Side-chain swaps in a minibinder for a sulfur carrier protein

The target was the molybdopterin synthase sulfur carrier subunit from Gammaproteobacteria: MIRVLFFAKLRESLGQSEYQAEVAESPLTVAALRECILNARPDWRELLCAPNVIVACNQEVVGLESRVSDGDEVAFYPPVTGG

The starting design was a minibinder of 94 residues: SILDFLAGEELSKKELRRIYKFLIRKMEALGEEKYDDFLFELKGLSLALQAIPPDNKVAIRNNLRNFINLVGKFGKENPRIVEVLAEVAREVLQ

The site lay mostly on the target's strands, where Phe7, Ile54, Ala56 and Tyr77 offered a largely hydrophobic surface, extended by Val80 in a loop. The target also presented polar side chains, including Arg3, Arg11, Ser17, Gln59, Glu60 and Glu73.

The binder's third helix made most of the starting contacts, with Phe40, Lys43 and Leu47 all resting against target Phe7. Salt bridges joined binder Arg17, Glu41 and Lys43 to target Glu60, Arg11 and Glu73, respectively.

All structures and binding outcomes here were computational predictions, and none was measured. Each mutant was compared with the baseline, meaning the best design up to that point.

1. With S46L and A48V together, the first mutant scored below the starting design. Binder Ser46 had only grazed target Gln59, as Ala48 had target Val80. Larger hydrophobic side chains can fill such gaps, but this mutant could not be placed reliably on the target, and neither swap could be blamed separately.

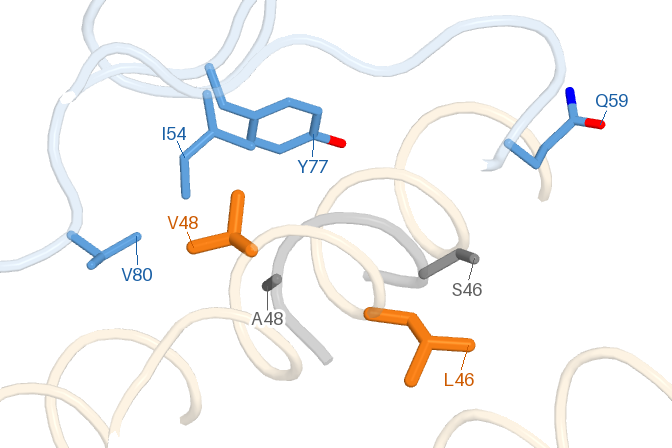
S46L and A48V near target Gln59, Tyr77 and Val80, with old side chains in gray, new ones in orange and target residues in blue. Throughout, dashed lines are the polar contacts of just the one model drawn; the text goes by what most predictions agree on, which may be fewer bonds.

2. L47F made the modelled interface deteriorate. Binder Leu47 had nestled against target Phe7 and Tyr77, and with phenylalanine there the binding arrangement became uncertain. A ring might seem a natural partner for two aromatics, but its size and rigidity may have suited the space less well than a branched aliphatic chain.

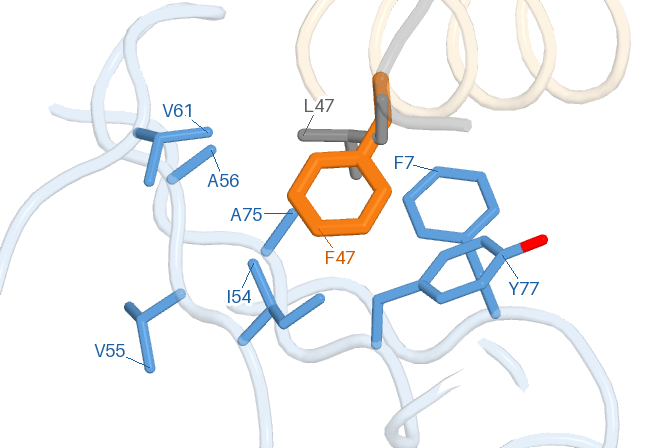
L47F among target Phe7, Ile54, Ala56 and Tyr77.

3. The K43Y mutant also scored below the baseline. Although close to the like charge of target Arg3, binder Lys43 had done two jobs, lying against target Phe7 and forming a salt bridge with Glu73. Tyrosine cannot supply that positive charge, a plausible reason for the decline, though its own contacts could not be established.

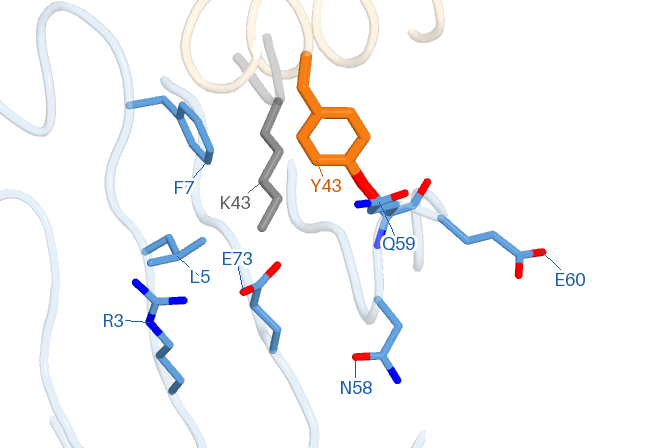
K43Y with target Arg3, Phe7, Gln59 and Glu73.

4. When F40H was paired with G44W, the modelled interface deteriorated. Binder Phe40 had leaned on target Phe7, Arg11 and Ser17, while Gly44 just brushed Phe7. No dependable complex emerged. Either the more polar ring at 40 or the jump from the smallest residue to the largest at 44 could have been responsible.

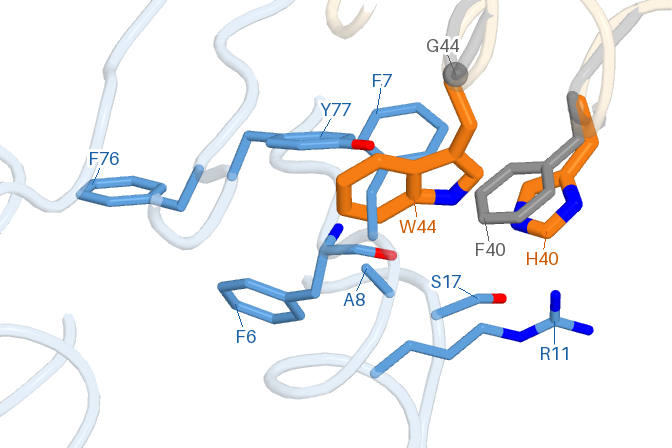
F40H and G44W, laid onto the earlier design's pose, beside target Phe7, Arg11, Ser17 and Tyr77.

5. E28R, a charge reversal in the binder's second helix, scored below the baseline. Binder Glu28 had sat near target Glu73, so on paper arginine would turn repulsion into attraction. Instead, the binder's position became uncertain, and the contacts did not explain why.

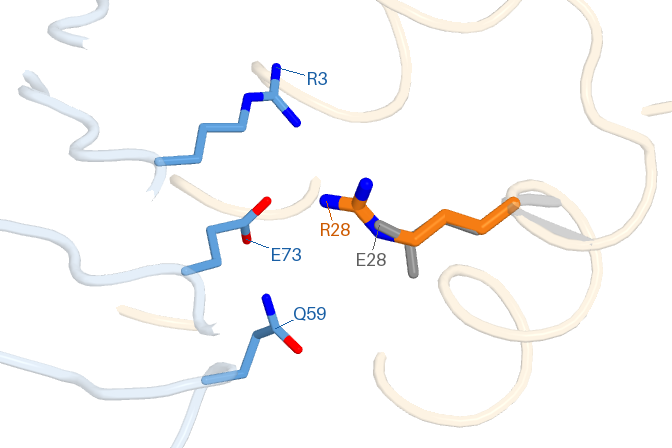
E28R, superimposed on the earlier design's pose, near target Arg3, Gln59 and Glu73.

6. Neutralizing the same position with E28Q left the modelled interface about level with the baseline. Binder Gln28 made only glancing contact with target Glu73, and binder Ile24 gained packing against target Gln59. Together with the previous mutant, this suggested that the like-charge pairing cost little. The starting design remained the baseline.

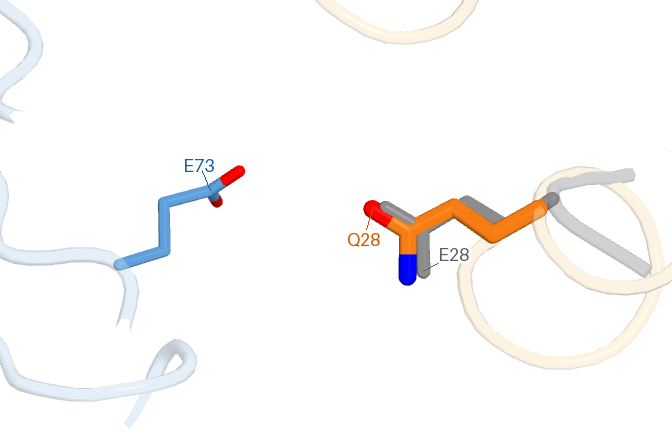
E28Q next to target Glu73.

7. A51V, further along the third helix, improved the modelled interface. Binder Ala51 had scarcely reached target Val80, whereas valine settled against both Ile54 and Val80. Binder Gln50 also gained a hydrogen bond to the backbone of target Val61. The two extra methyl groups probably filled spare room on the hydrophobic surface, and this mutant became the baseline.

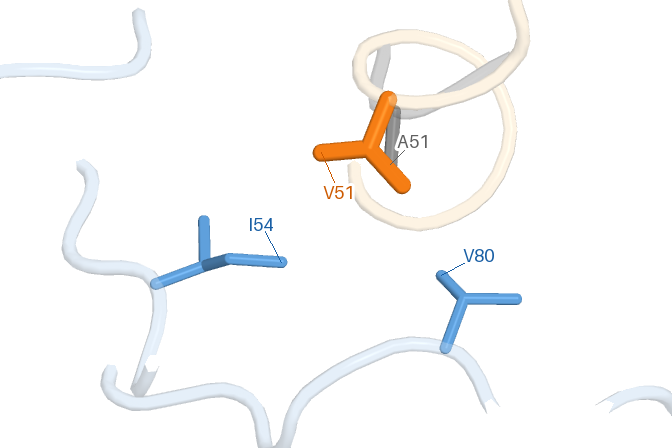
A51V facing target Ile54 and Val80.

8. Combining G44Q with L47F gave a mutant that scored below the new baseline. Where binder Gly44 had skimmed target Phe7 and Tyr77, glutamine packed against Phe7 and hydrogen-bonded to the Ala8 backbone. Binder Phe47 kept leucine's contacts with target Phe7, Ala56 and Tyr77, adding Ile54, Val55 and Ala75. These gains did not explain the decline, although the extra bulk may have kept the helix from sitting comfortably.

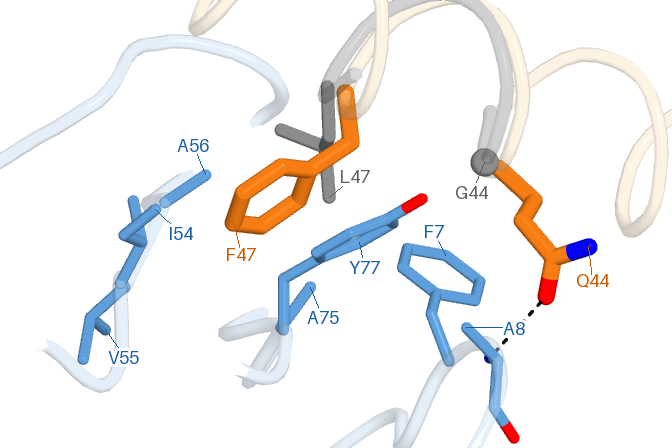
G44Q and L47F against target Phe7, Ala8, Ile54, Ala56 and Tyr77.

9. K43G, S46F, L47R and A48I came as a set, and the modelled interface deteriorated sharply. The swaps removed the lysine that paired with target Glu73, put a charge where leucine had met target Phe7, Ala56 and Tyr77, and enlarged two lightly engaged residues. Burying arginine on a hydrophobic patch would probably be costly, but with four changes and no trustworthy placement, the cause stayed open.

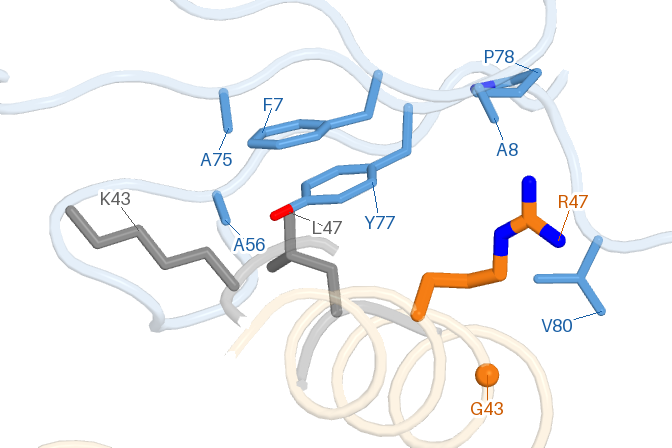
L47R and K43G with target Phe7, Ala56, Ala75 and Tyr77.

10. On its own, G44L scored far below the baseline. Binder Gly44 had made only faint contact with target Phe7 and Tyr77, yet leucine left the binder without a well-defined binding position. The likely lesson was that glycine let the helix approach those rings closely, so a residue with little contact need not have room to grow.

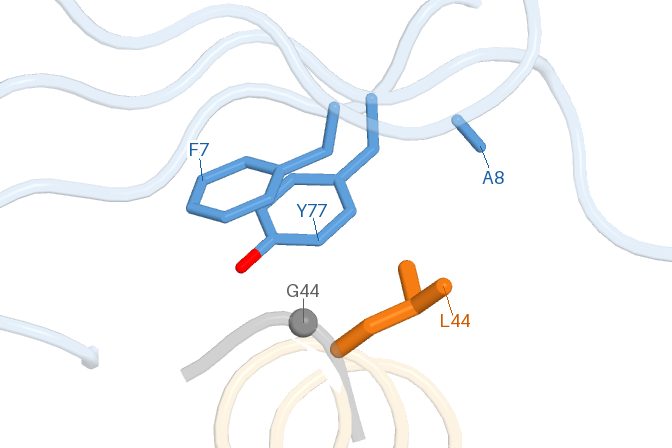
G44L beside target Phe7, Ala8 and Tyr77.

11. The modelled interface deteriorated with F40A and A48P. Alanine removed the binder ring that had covered target Phe7, Arg11 and Ser17, while proline, which tends to disrupt the middle of a helix, replaced an alanine at the edge of target Tyr77. Either could have hurt, and the predicted complex was too uncertain to tell.

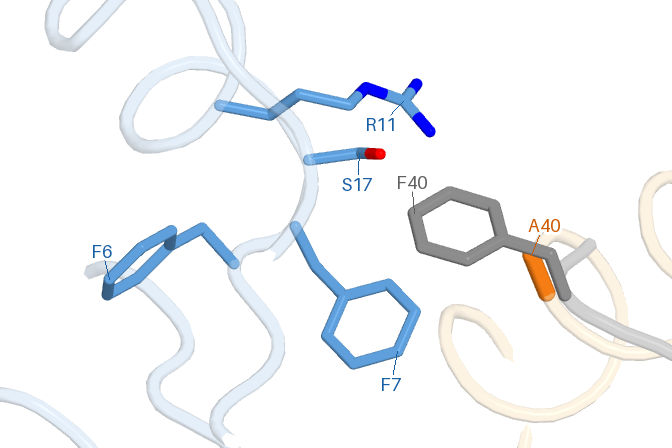
F40A near target Phe6, Phe7, Arg11 and Ser17.

12. Enlarging the same ring with F40W produced a mutant that scored below the baseline. Whether tryptophan kept phenylalanine's contacts with target Phe7, Arg11 and Ser17 was unclear, since the binder could not be positioned with confidence. Being aromatic was apparently not enough, and the double ring may have been too large.

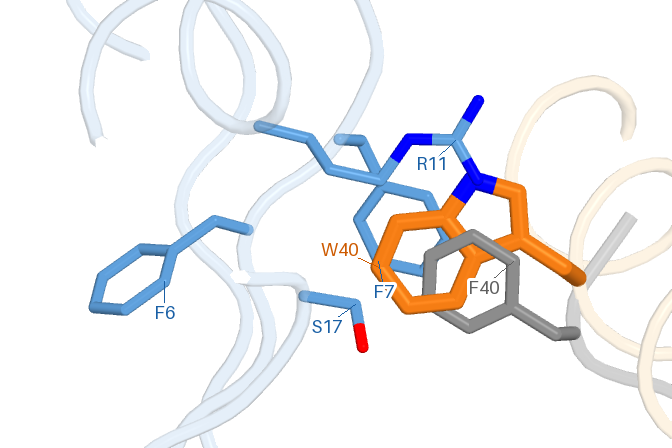
F40W alongside target Phe6, Phe7, Arg11 and Ser17.

13. The mutant carrying E33P and F40Y scored above the baseline. Binder Tyr40 still lay against target Phe7 and Ser17, though no longer Arg11, and added a hydrogen bond to the backbone of target Phe6. Binder position 33 had no consistent target contact before or after. Tyrosine's hydroxyl offered the more visible explanation, but an indirect contribution from proline could not be excluded. Both swaps joined A51V in the baseline.

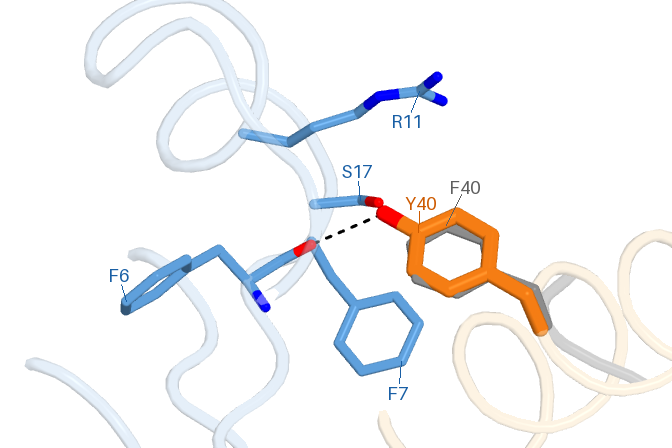
F40Y with target Phe6, Phe7, Arg11 and Ser17.

14. With Y40V, G44Y, L47H and V51M, the modelled interface deteriorated severely. The binder gave up the tyrosine that bonded to target Phe6, gained bulk next to Phe7, and exchanged the aliphatic residues that had met target Ala56, Tyr77, Ile54 and Val80. No new contacts could be assigned reliably. G44L made crowding at 44 a reasonable suspect, though any of the four might have contributed.

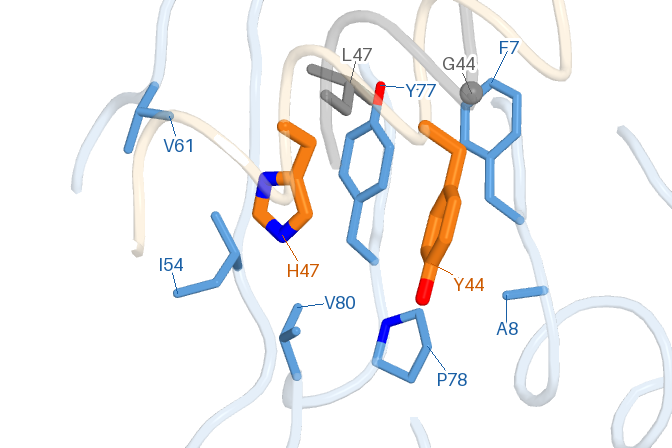
L47H and G44Y among target Phe7, Ala8, Ile54 and Tyr77.

15. Y40W plus K43H scored far below the baseline. Tryptophan lacked the hydroxyl suited to the target's Phe6 backbone, and histidine, short and mostly neutral, was an unlikely substitute in the salt bridge to target Glu73. The binding geometry was unresolved, but the result agreed with the earlier single swaps to tryptophan at 40 and tyrosine at 43.

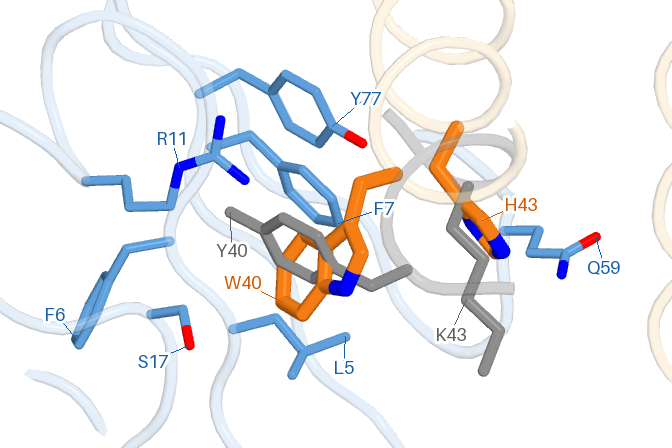
Y40W and K43H near target Phe6, Phe7, Arg11 and Gln59.

16. R17K, L47I, A48E and R61E together improved the modelled interface greatly. Binder Lys17 preserved the salt bridge to target Glu60, and Ile47 kept leucine's packing with target Phe7, Ala56 and Tyr77 but not Gln59, which gained a hydrogen bond from binder Ser46. Binder Glu48 touched target Tyr77 less than alanine had, and binder position 61 made no lasting contact either way. These modest shifts did not account for so large a gain, and no swap could be credited alone. All four were carried forward.

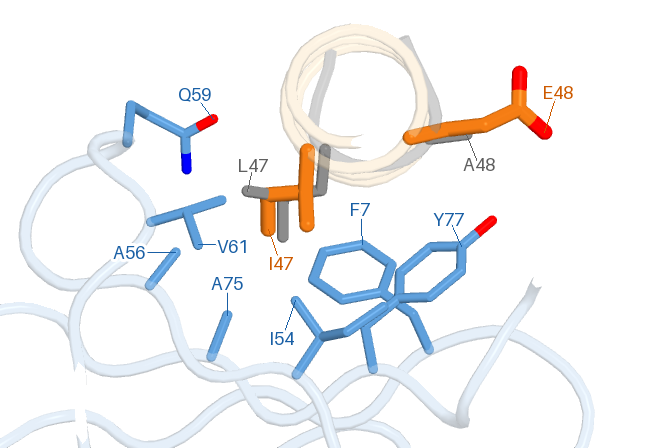
L47I and A48E against target Phe7, Ala56, Gln59 and Tyr77.

17. A mutant with I24T, K43H, S46F and E48L scored far below that baseline. Binder Thr24 lost most of isoleucine's contact with target Gln59, and Phe46 replaced serine's hydrogen bond to it with packing. Binder His43 still met target Phe7 and Gln59 but lost the Glu73 salt bridge, and the bridge from binder Lys17 to target Glu60 disappeared too. Binder Leu48 gained packing with target Tyr77, and Glu28 no longer sat near target Glu73, but these apparently could not offset the lost polar links.

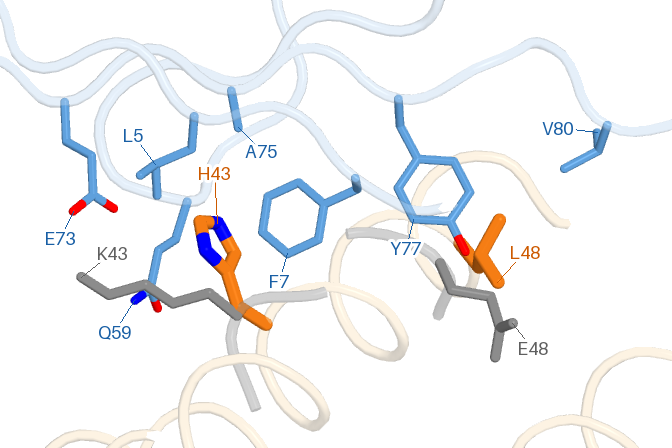
K43H and E48L with target Phe7, Gln59, Glu73 and Tyr77.

The best design overall was mutant 16, which carried R17K, E33P, F40Y, L47I, A48E, A51V and R61E. It scored far above the start, and its interface was predicted with confidence.

Its sequence was: SILDFLAGEELSKKELKRIYKFLIRKMEALGEPKYDDFLYELKGLSIELQVIPPDNKVAIENNLRNFINLVGKFGKENPRIVEVLAEVAREVLQ

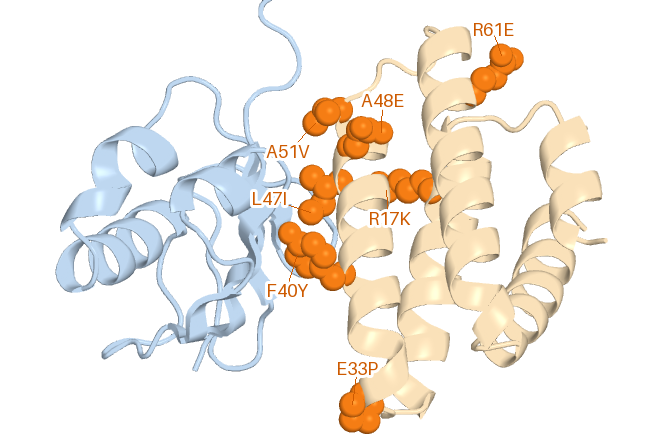
The final complex, with the target in pale blue, the binder in pale orange and side chains that differ from the start as orange spheres.

For this target, the predictions favored a helix with closely fitted side chains along the hydrophobic strand surface. At binder position 40, that meant a single aromatic ring against target Phe7, with tyrosine also reaching the Phe6 backbone. Position 44 did best as glycine. Position 47 suited leucine or isoleucine against target Phe7, Ala56 and Tyr77. Valine at 51, meeting target Ile54 and Val80, was the only swap that improved the modelled interface in isolation.

Around that core, the favored design held a rim of polar contacts. Binder Lys43 paired with target Glu73, and binder Lys17 and Lys21 with target Glu60. Target Gln59 received packing from binder Ile24 and hydrogen bonds from Lys21, Ser46 and Gln50, the last of which also bonded to the target's Val61 backbone.

The predictions disfavored added bulk at binder position 44, tryptophan at 40, phenylalanine at 47, tyrosine in place of Lys43 and arginine at 28. Overall, they favored matching side-chain size to the space around target Phe7 while keeping the surrounding salt bridges and hydrogen bonds intact.